# A nanobody against a Clostridium helix-turn-helix domain-containing protein

Target sequence: MSKVLFLRRGYAIPQELVADKLGISRKTLRKKEKGEGDFTKSEMIAYTDILKNYDPELTVDEIFFN

Starting nanobody: QVQLVESGGGPVEAGGSLRLSCAASGRISSNILFAWFRQAPGKEREFLSVLLWDDGTTSIADSVKGRFTMSRDPAKITVYLQMNGLKPEDTAVYYCAAANFGGGFRFYKPSSYIDWGQGTQVTVSS

Folding the sequences together gives this model.
């Protein structure tokens, strides 16, 4: 279970909204959030931008690499 | 405020398993989360796992991923830490903590948590 899934559910962000912004299906997003596939660099940046609406100090490194 | 009571610690041989429990009471808000930390002698508290109470979503620290699992029982207002494949390095006092999720919150930092249990000792012998 990844940090992004925890944060997304914590902020109550719809899965569909994230999938649309990343340009992937909900099924693909679900798999990647569970650790069953890696996010691309562009996907990590887009996901982080969504989360920054809730906490502007979040970084790609903090969310995906730490 | 939320009162937290840990239990289930004790001595265990390397390779063994333990399940820790943390029973919660008091004001349980919809955005409450619970976390497990541990503190070995001479070390700072180490984040292990966190759980969103509302839907049971968890996050597990990389250092224990694959060995430790966090879960809940909503009927008992209790969270658990299942610890498998225990090693002597897992010897520590294990703490349950609670906080409300929100902006600026860092679930992996002890300073983010308001309510703490008394801790339960886990001692892993070789």
């Amino acid at each position: 279970m990844s940090k992004v899934l925890f944060l997304r559910r914590g902020y109550a962000i719809p899965q569909e909204l994230v999938a649309d912004k990343l340009g992937i299906s909900r099924k693909t997003l679900r798999k990647k959030e569970k650790g069953e596939g890696d996010f691309t660099k562009s996907e990590m940046i887009a996901y982080t931008d969504i989360l920054k609406n809730y906490d502007p100090e979040l970084t790609v490194d903090e969310i995906f690499f730490n | 405020q939320v009162q937290l009571v840990e239990s289930g610690g004790g001595p265990v041989e390397a390779g063994g398993s333990l399940r820790l429990s943390c029973a919660a009471s008091g004001r349980i808000s919809s955005n409450i989360l619970f976390a497990w930390f541990r503190q070995a002698p001479g070390k700072e508290r180490e984040f292990l796992s966190v759980l969103l109470w509302d839907d049971g979503t968890t996050s597990i620290a990389d250092s224990v991923k694959g060995r430790f699992t966090m879960s809940r029982d909503p009927a008992k207002i209790t969270v658990y830490l299942q610890m498998n494949g225990l090693k002597p390095e897992d010897t520590a006092v294990y703490y349950c903590a609670a906080a409300n999720f929100g902006g600026g919150f860092r679930f992996y930092k002890p300073s983010s948590y308001i309510d703490w249990g008394q801790g339960t000792q886990v001692t892993v012998s070789s």

The site centred on a target helix bearing Phe6, Leu7, Arg9, Gly10 and Tyr11. The nanobody surrounded Phe6 with Leu33 from CDR1, Val50, Leu52, Thr57 and Ser59 from CDR2, and Phe101 and Phe107 from CDR3. Its Arg106 formed salt bridges with target Asp55 and Glu62.

Numbering is sequential along each chain and follows no antibody scheme. All structures were predictions, and every binding outcome was computed from them rather than measured.

## Round 1: F101R/Y108F/K109S

F101R/Y108F/K109S, all in CDR3, ranked higher than the start and was carried forward. Tyr108 had hydrogen-bonded to target Glu62, whereas Phe108 lay against target Lys3, Phe6 and Leu7, a largely nonpolar patch that may suit a ring without a hydroxyl. Arg101 gave up most of the old ring's packing, and position 109 stayed clear of the target. The backbones of binder Gly104 and Phe105 gained hydrogen bonds to target Tyr54 and Tyr11, respectively.

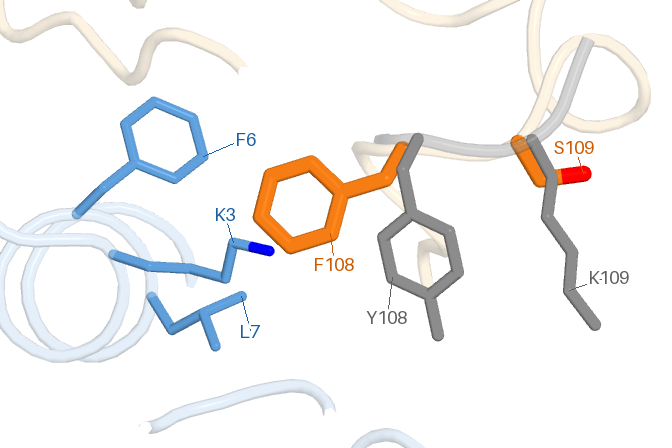
Y108F/K109S near target Lys3, Phe6 and Leu7, with the old binder overlaid on the new pose (old side chains gray, new orange, target blue). In every panel, a dashed line is a polar contact in that particular model; a bond that most other predictions lack is treated as absent in the text.

## Round 2: L52E/R101L/F107Y

L52E/R101L/F107Y was predicted to weaken binding greatly relative to the best design so far, and gave no reliable complex. Binder Leu52 and Phe107 had both covered target Phe6 and Gly10. Burying a carboxylate or a hydroxyl there was plausibly costly, although the effect of Leu101 could not be separated.

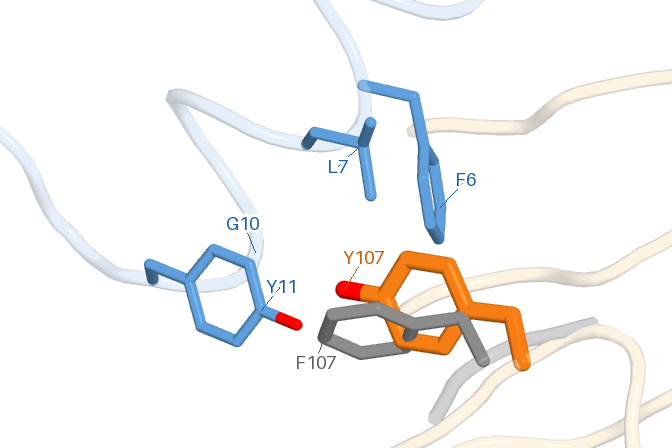
F107Y, overlaid on the earlier pose, beside target Phe6, Leu7, Gly10 and Tyr11.

## Round 3: S59V/R101H/G104V

With S59V/R101H/G104V, the design ranked far lower. Ser59 had contacted target Phe6, Arg101 had grazed the helix, and Gly104 had bonded to the backbone of target Tyr54. The variant could not be placed with confidence, leaving the cause unclear.

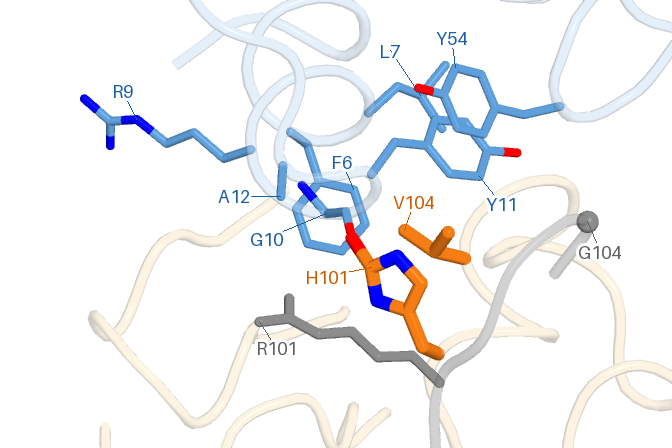
R101H/G104V with target Arg9, Gly10, Tyr11 and Tyr54.

## Round 4: T57D/S59T/R106L

T57D/S59T/R106L was predicted to diminish binding sharply, and its pose was uncertain. Thr57 had rested against target Met1, Phe6 and Arg9, Ser59 had met Phe6, and Arg106 had paired with target Asp55 and Glu57. Leucine cannot form those salt bridges, and a charged aspartate may have been a poor neighbour for Phe6.

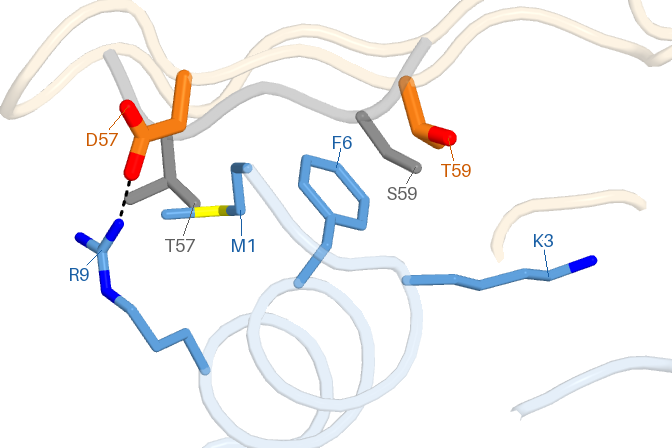
T57D/S59T beside target Met1, Lys3, Phe6 and Arg9.

## Round 5: L52F/G104S

The pair L52F/G104S ranked far lower and yielded no dependable structure. Phenylalanine added bulk where Leu52 had fitted against target Phe6, Arg9 and Gly10, while serine may have restricted the loop where Gly104 had bonded to target Tyr54. Either replacement could have contributed.

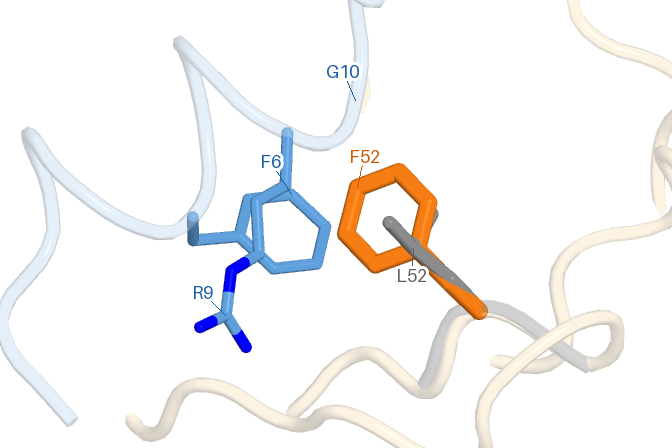
L52F, superposed on the earlier pose, near target Phe6, Arg9 and Gly10.

## Round 6: T58W/F107I

T58W/F107I was predicted to weaken binding. Trp58, like the threonine, only brushed target Met1 and Phe6. Ile107 retained target Phe6, Gly10 and Tyr11 but lost Leu7, suggesting that a branched chain spanned the helix less well than a flat ring. Binder Thr57 also lost packing, and Gly104 its backbone hydrogen bond.

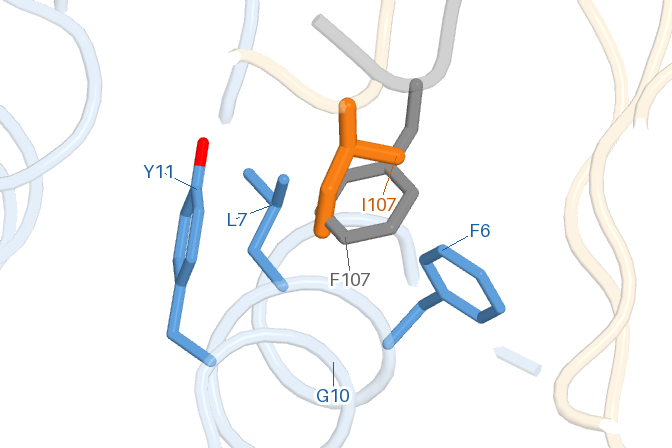
F107I with target Phe6, Leu7, Gly10 and Tyr11.

## Round 7: L33A/G104P/F108Y

The L33A/G104P/F108Y variant ranked lower. Position 33 made no consistent contact before or after. Proline, which has no amide hydrogen, lost Gly104's bond to target Tyr54, although the backbone of binder Phe105 formed one instead. Tyr108 held target Lys3 and Leu7 but no longer Phe6, consistent with a preference for phenylalanine there.

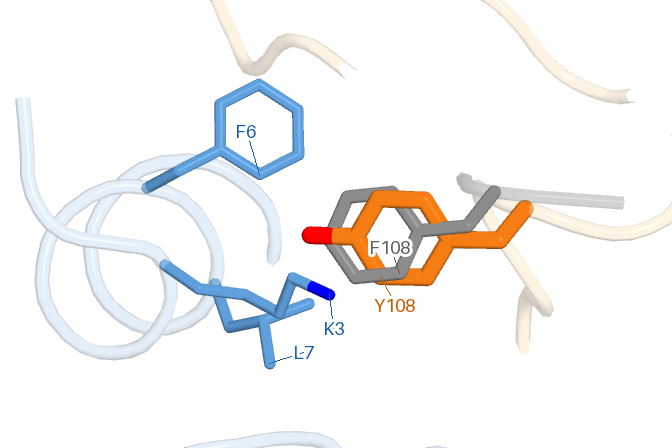
F108Y beside target Lys3, Phe6 and Leu7.

## Round 8: R101W/R106N/F107I

R101W/R106N/F107I was predicted to diminish binding severely. It enlarged a lightly contacting residue, removed the charge facing target Asp55 and Glu57, and took away the ring at 107. No trustworthy complex emerged, so poorer coverage of the helix was only one possible explanation.

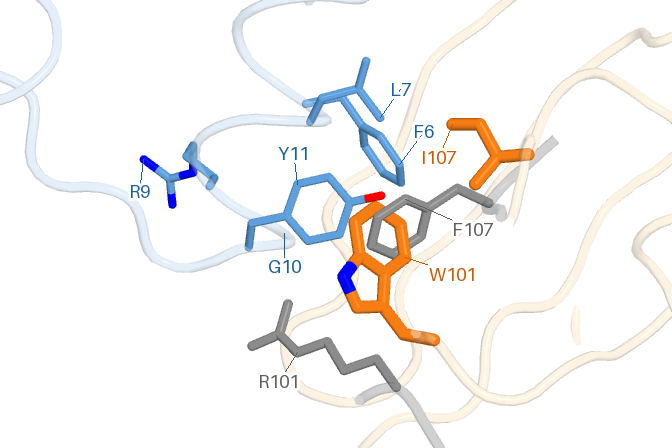
R101W/F107I near target Phe6, Leu7, Arg9, Gly10 and Tyr11.

## Round 9: T58N/S59W

T58N/S59W, in CDR2, was predicted to strengthen binding and became the best design so far. Ser59 had touched only target Phe6, but the broad indole of Trp59 also covered Met1, Ser2 and Lys3. Asn58 remained marginal, making tryptophan the likelier contributor, though it was not tested alone. The gain came despite Thr57 losing its hydrogen bond to target Arg9.

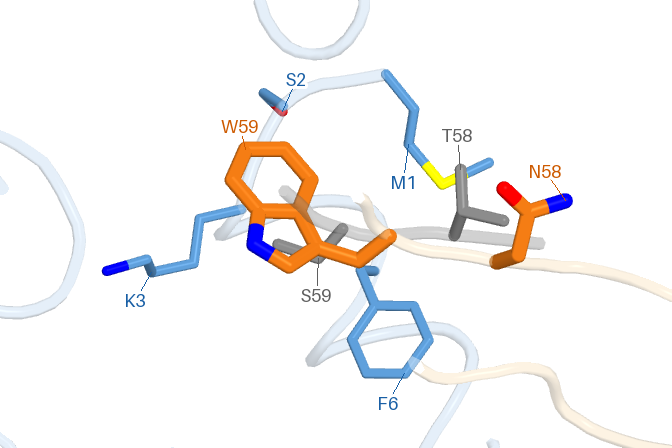
T58N/S59W with target Met1, Ser2, Lys3 and Phe6.

## Round 10: L52F/F105W/F107W

Three larger side chains, L52F/F105W/F107W, ranked lower. The pose shifted: Phe52 reached target Met1, and Trp105 took over target Gly10 and Tyr11 from position 107. Binder Asp54 gained a salt bridge to target Arg9, but binder Arg101 came close to that same positive charge. Repulsion, together with packing lost by Thr57 and Trp59, may have outweighed the new contacts.

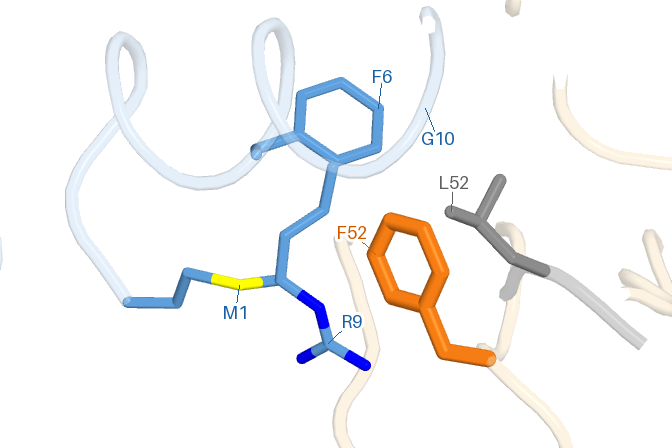
L52F beside target Met1, Phe6, Arg9 and Gly10.

## Round 11: V50F/R101W/F107P

V50F/R101W/F107P ranked far lower, with no credible placement on the target. Phenylalanine may have crowded the spot where Val50 met target Phe6, and proline could hardly match Phe107's reach across the helix. The arginine that had hydrogen-bonded to the backbone of target Gly10 was also gone.

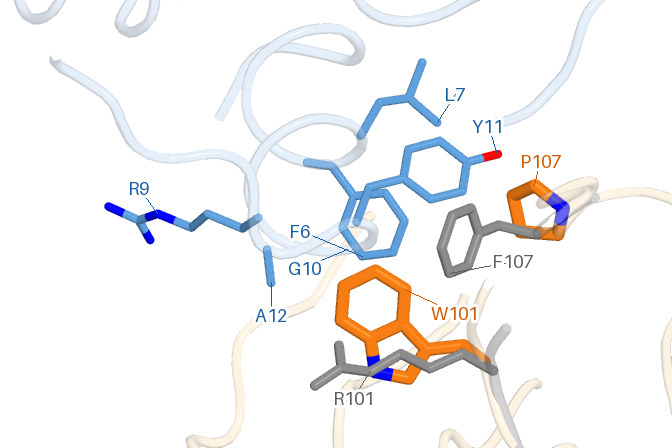
R101W/F107P, overlaid on the earlier pose, near target Phe6, Leu7, Gly10 and Tyr11.

## Round 12: V50Y/G103S/R106K

Together, V50Y/G103S/R106K were predicted to weaken binding greatly, and the geometry was unresolved. Lysine preserved the charge that had faced target Asp55 and Glu57, and Gly103 had scarcely met target Tyr54. Suspicion therefore fell on another large ring at position 50 beside target Phe6, though altered loop shape remained possible.

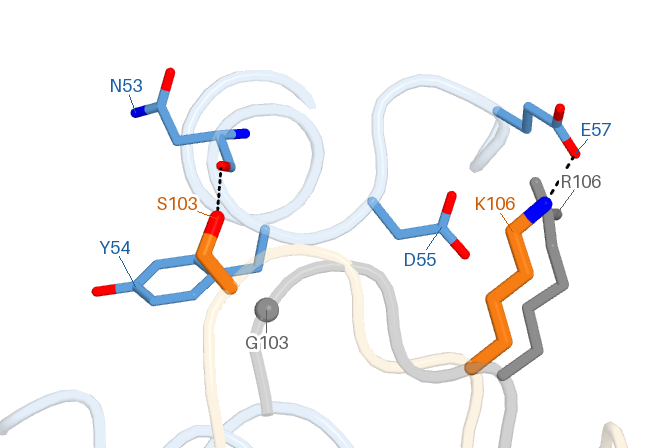
G103S/R106K with target Asn53, Tyr54, Asp55 and Glu57.

## Round 13: W59Y/F105W/F107I

W59Y/F105W/F107I ranked far lower. The smaller Tyr59 lost target Met1, Ile107 held only target Phe6, and binder Phe108 slipped off that ring. Trp105 kept the backbone hydrogen bond to target Tyr11 and added one to Tyr54, apparently too little to offset the thinner nonpolar packing.

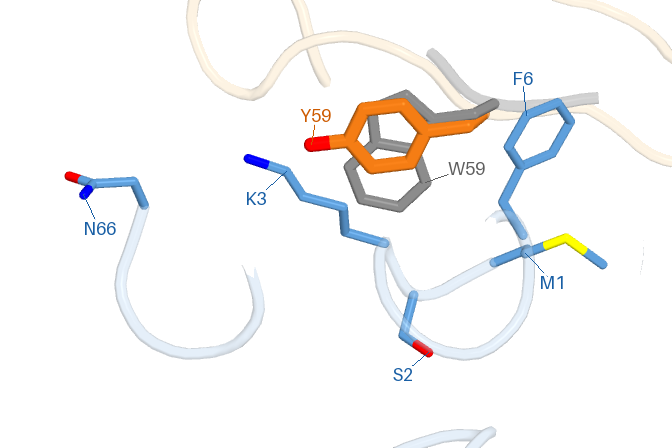
W59Y near target Met1, Ser2, Lys3 and Phe6.

## Round 14: G104I/F105Q/R106N

G104I/F105Q/R106N was predicted to boost binding, and all three replacements were kept. Gln105 preserved the backbone hydrogen bond to target Tyr11 and settled against target Asp55, while binder Arg101 gained packing with target Gly10. Yet Ile104 lost the bond to target Tyr54, and Asn106 gave up the salt bridges. The contacts did not readily explain the gain, but those polar links were evidently dispensable in this combination.

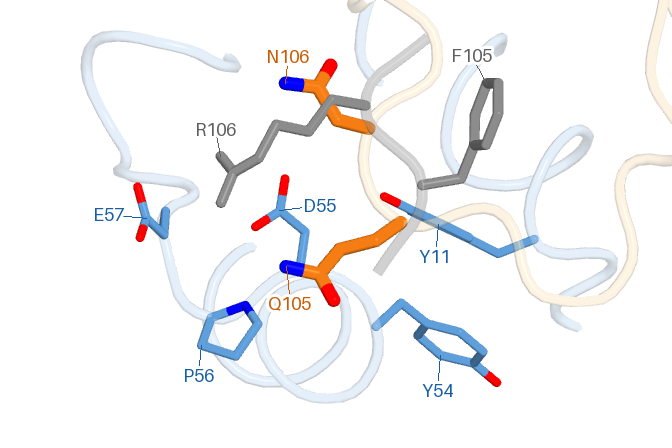
F105Q/R106N beside target Tyr11, Tyr54, Asp55 and Glu57.

## Round 15: D55E/R101S/F107L

The design carrying D55E/R101S/F107L ranked far lower. The binder's own Asp55 had formed a salt bridge with target Arg9, which the longer glutamate did not keep despite its equal charge. Ser101 lost the arginine's hold on the Arg9 backbone and Gly10, and Leu107 missed target Leu7 and Tyr11. These losses along one helix probably added up.

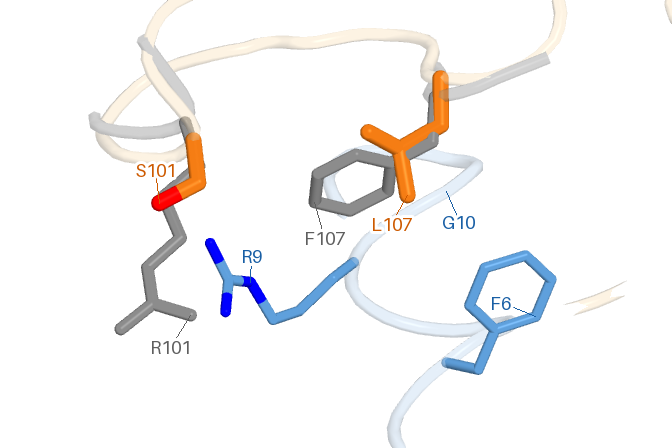
R101S/F107L near target Phe6, Arg9 and Gly10, with the old binder overlaid on the new pose.

## Round 16: T57W/I104M/F108V

T57W/I104M/F108V was predicted to diminish binding steeply and produced no reliable pose. Tryptophan may have been too large to replace Thr57, which sat against target Met1 and Phe6 and was again hydrogen-bonded to Arg9. Valine offered less surface than Phe108, while Ile104 had had little contact to lose.

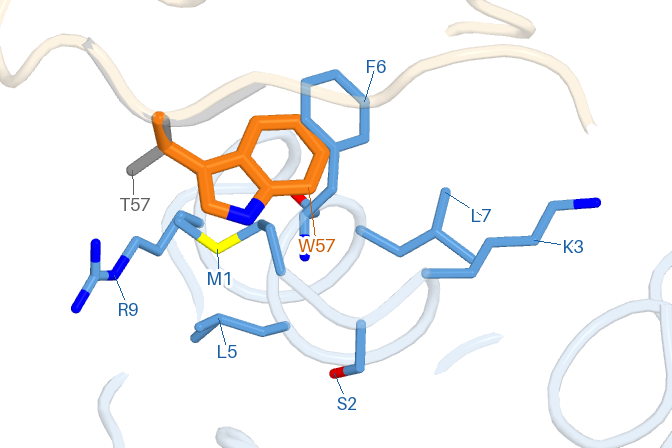
T57W, superposed on the earlier pose, beside target Met1, Leu5, Phe6 and Arg9.

## Round 17: T57Q/F107V/F108L

T57Q/F107V/F108L ranked far lower, leaving the arrangement of the complex in doubt. The two binder rings had jointly covered target Lys3, Phe6, Leu7, Gly10 and Tyr11. Smaller aliphatic chains probably left gaps, and glutamine may not have reproduced threonine's fit against target Arg9.

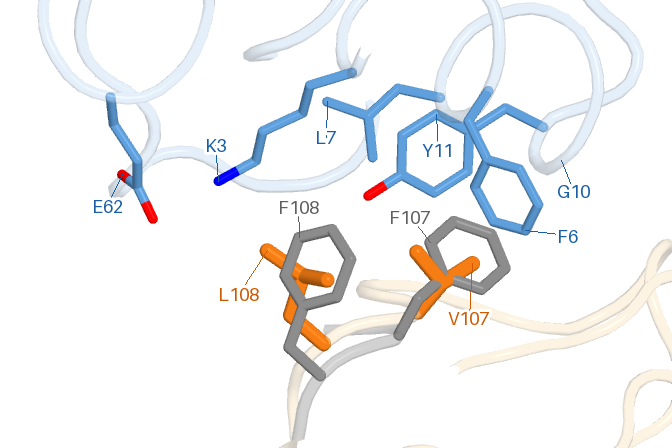
F107V/F108L with target Lys3, Phe6, Leu7, Gly10 and Tyr11.

## Round 18: W59S/Q105F/F108P

W59S/Q105F/F108P was predicted to weaken binding drastically, and no convincing complex was obtained. Trp59 and Phe108 had both lain against target Lys3 and Phe6, so removing both rings plausibly uncovered that end of the helix. Phe105, which replaced the glutamine beside target Asp55, had been tolerated earlier.

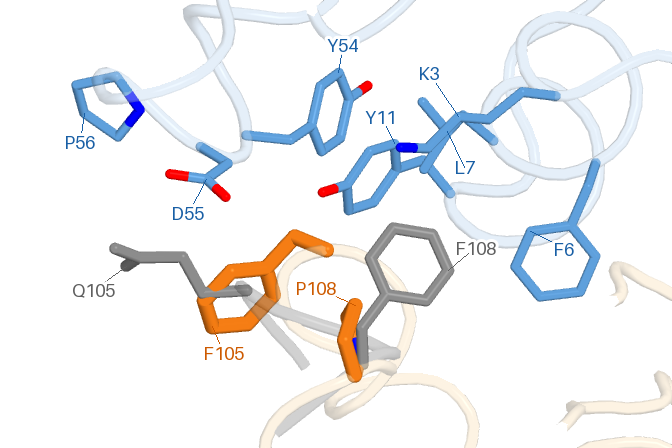
Q105F/F108P, overlaid on the earlier pose, near target Lys3, Phe6, Tyr11 and Asp55.

## The resulting design and the target's preferences

The best design overall came from round 14 and carried T58N/S59W/F101R/G104I/F105Q/R106N/Y108F/K109S. It ranked far higher than the start, and its interface was predicted with confidence.

Final nanobody: QVQLVESGGGPVEAGGSLRLSCAASGRISSNILFAWFRQAPGKEREFLSVLLWDDGTNWIADSVKGRFTMSRDPAKITVYLQMNGLKPEDTAVYYCAAANRGGIQNFFSPSSYIDWGQGTQVTVSS

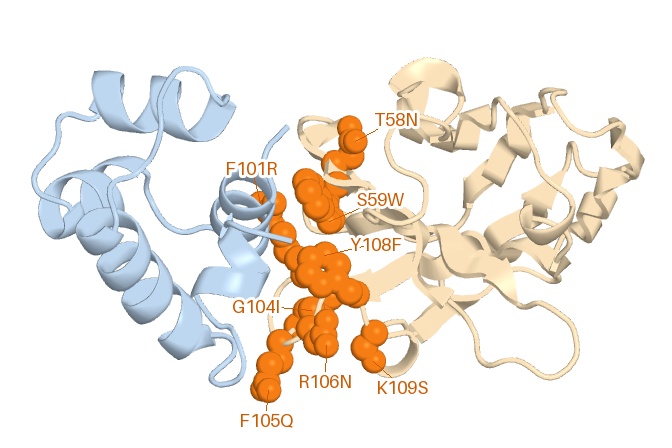
The final complex, with the target pale blue, the binder pale orange and side chains that differ from the start as orange spheres.

The predictions favored a nonpolar enclosure for target Phe6: aliphatic Val50 and Leu52, a broad Trp59 extending to target Ser2 and Lys3, and phenylalanines at 107 and 108 along the helix. Around this core they favored polar contacts, with binder Asp55, Thr57 and Arg101 engaging target Arg9, and the backbone of Gln105 bonding to target Tyr11. Salt bridges from binder position 106 were not required.

They argued against rings at binder positions 50 and 52, acidic residues at 52 and 57, longer side chains at 57, and smaller ones in place of Trp59 or Phe108. Every variant that replaced Phe107 ranked lower, even with another aromatic. Because replacements always came in groups, these preferences remained inferences, but together they favored closely fitted cover for the helix over added bulk alone.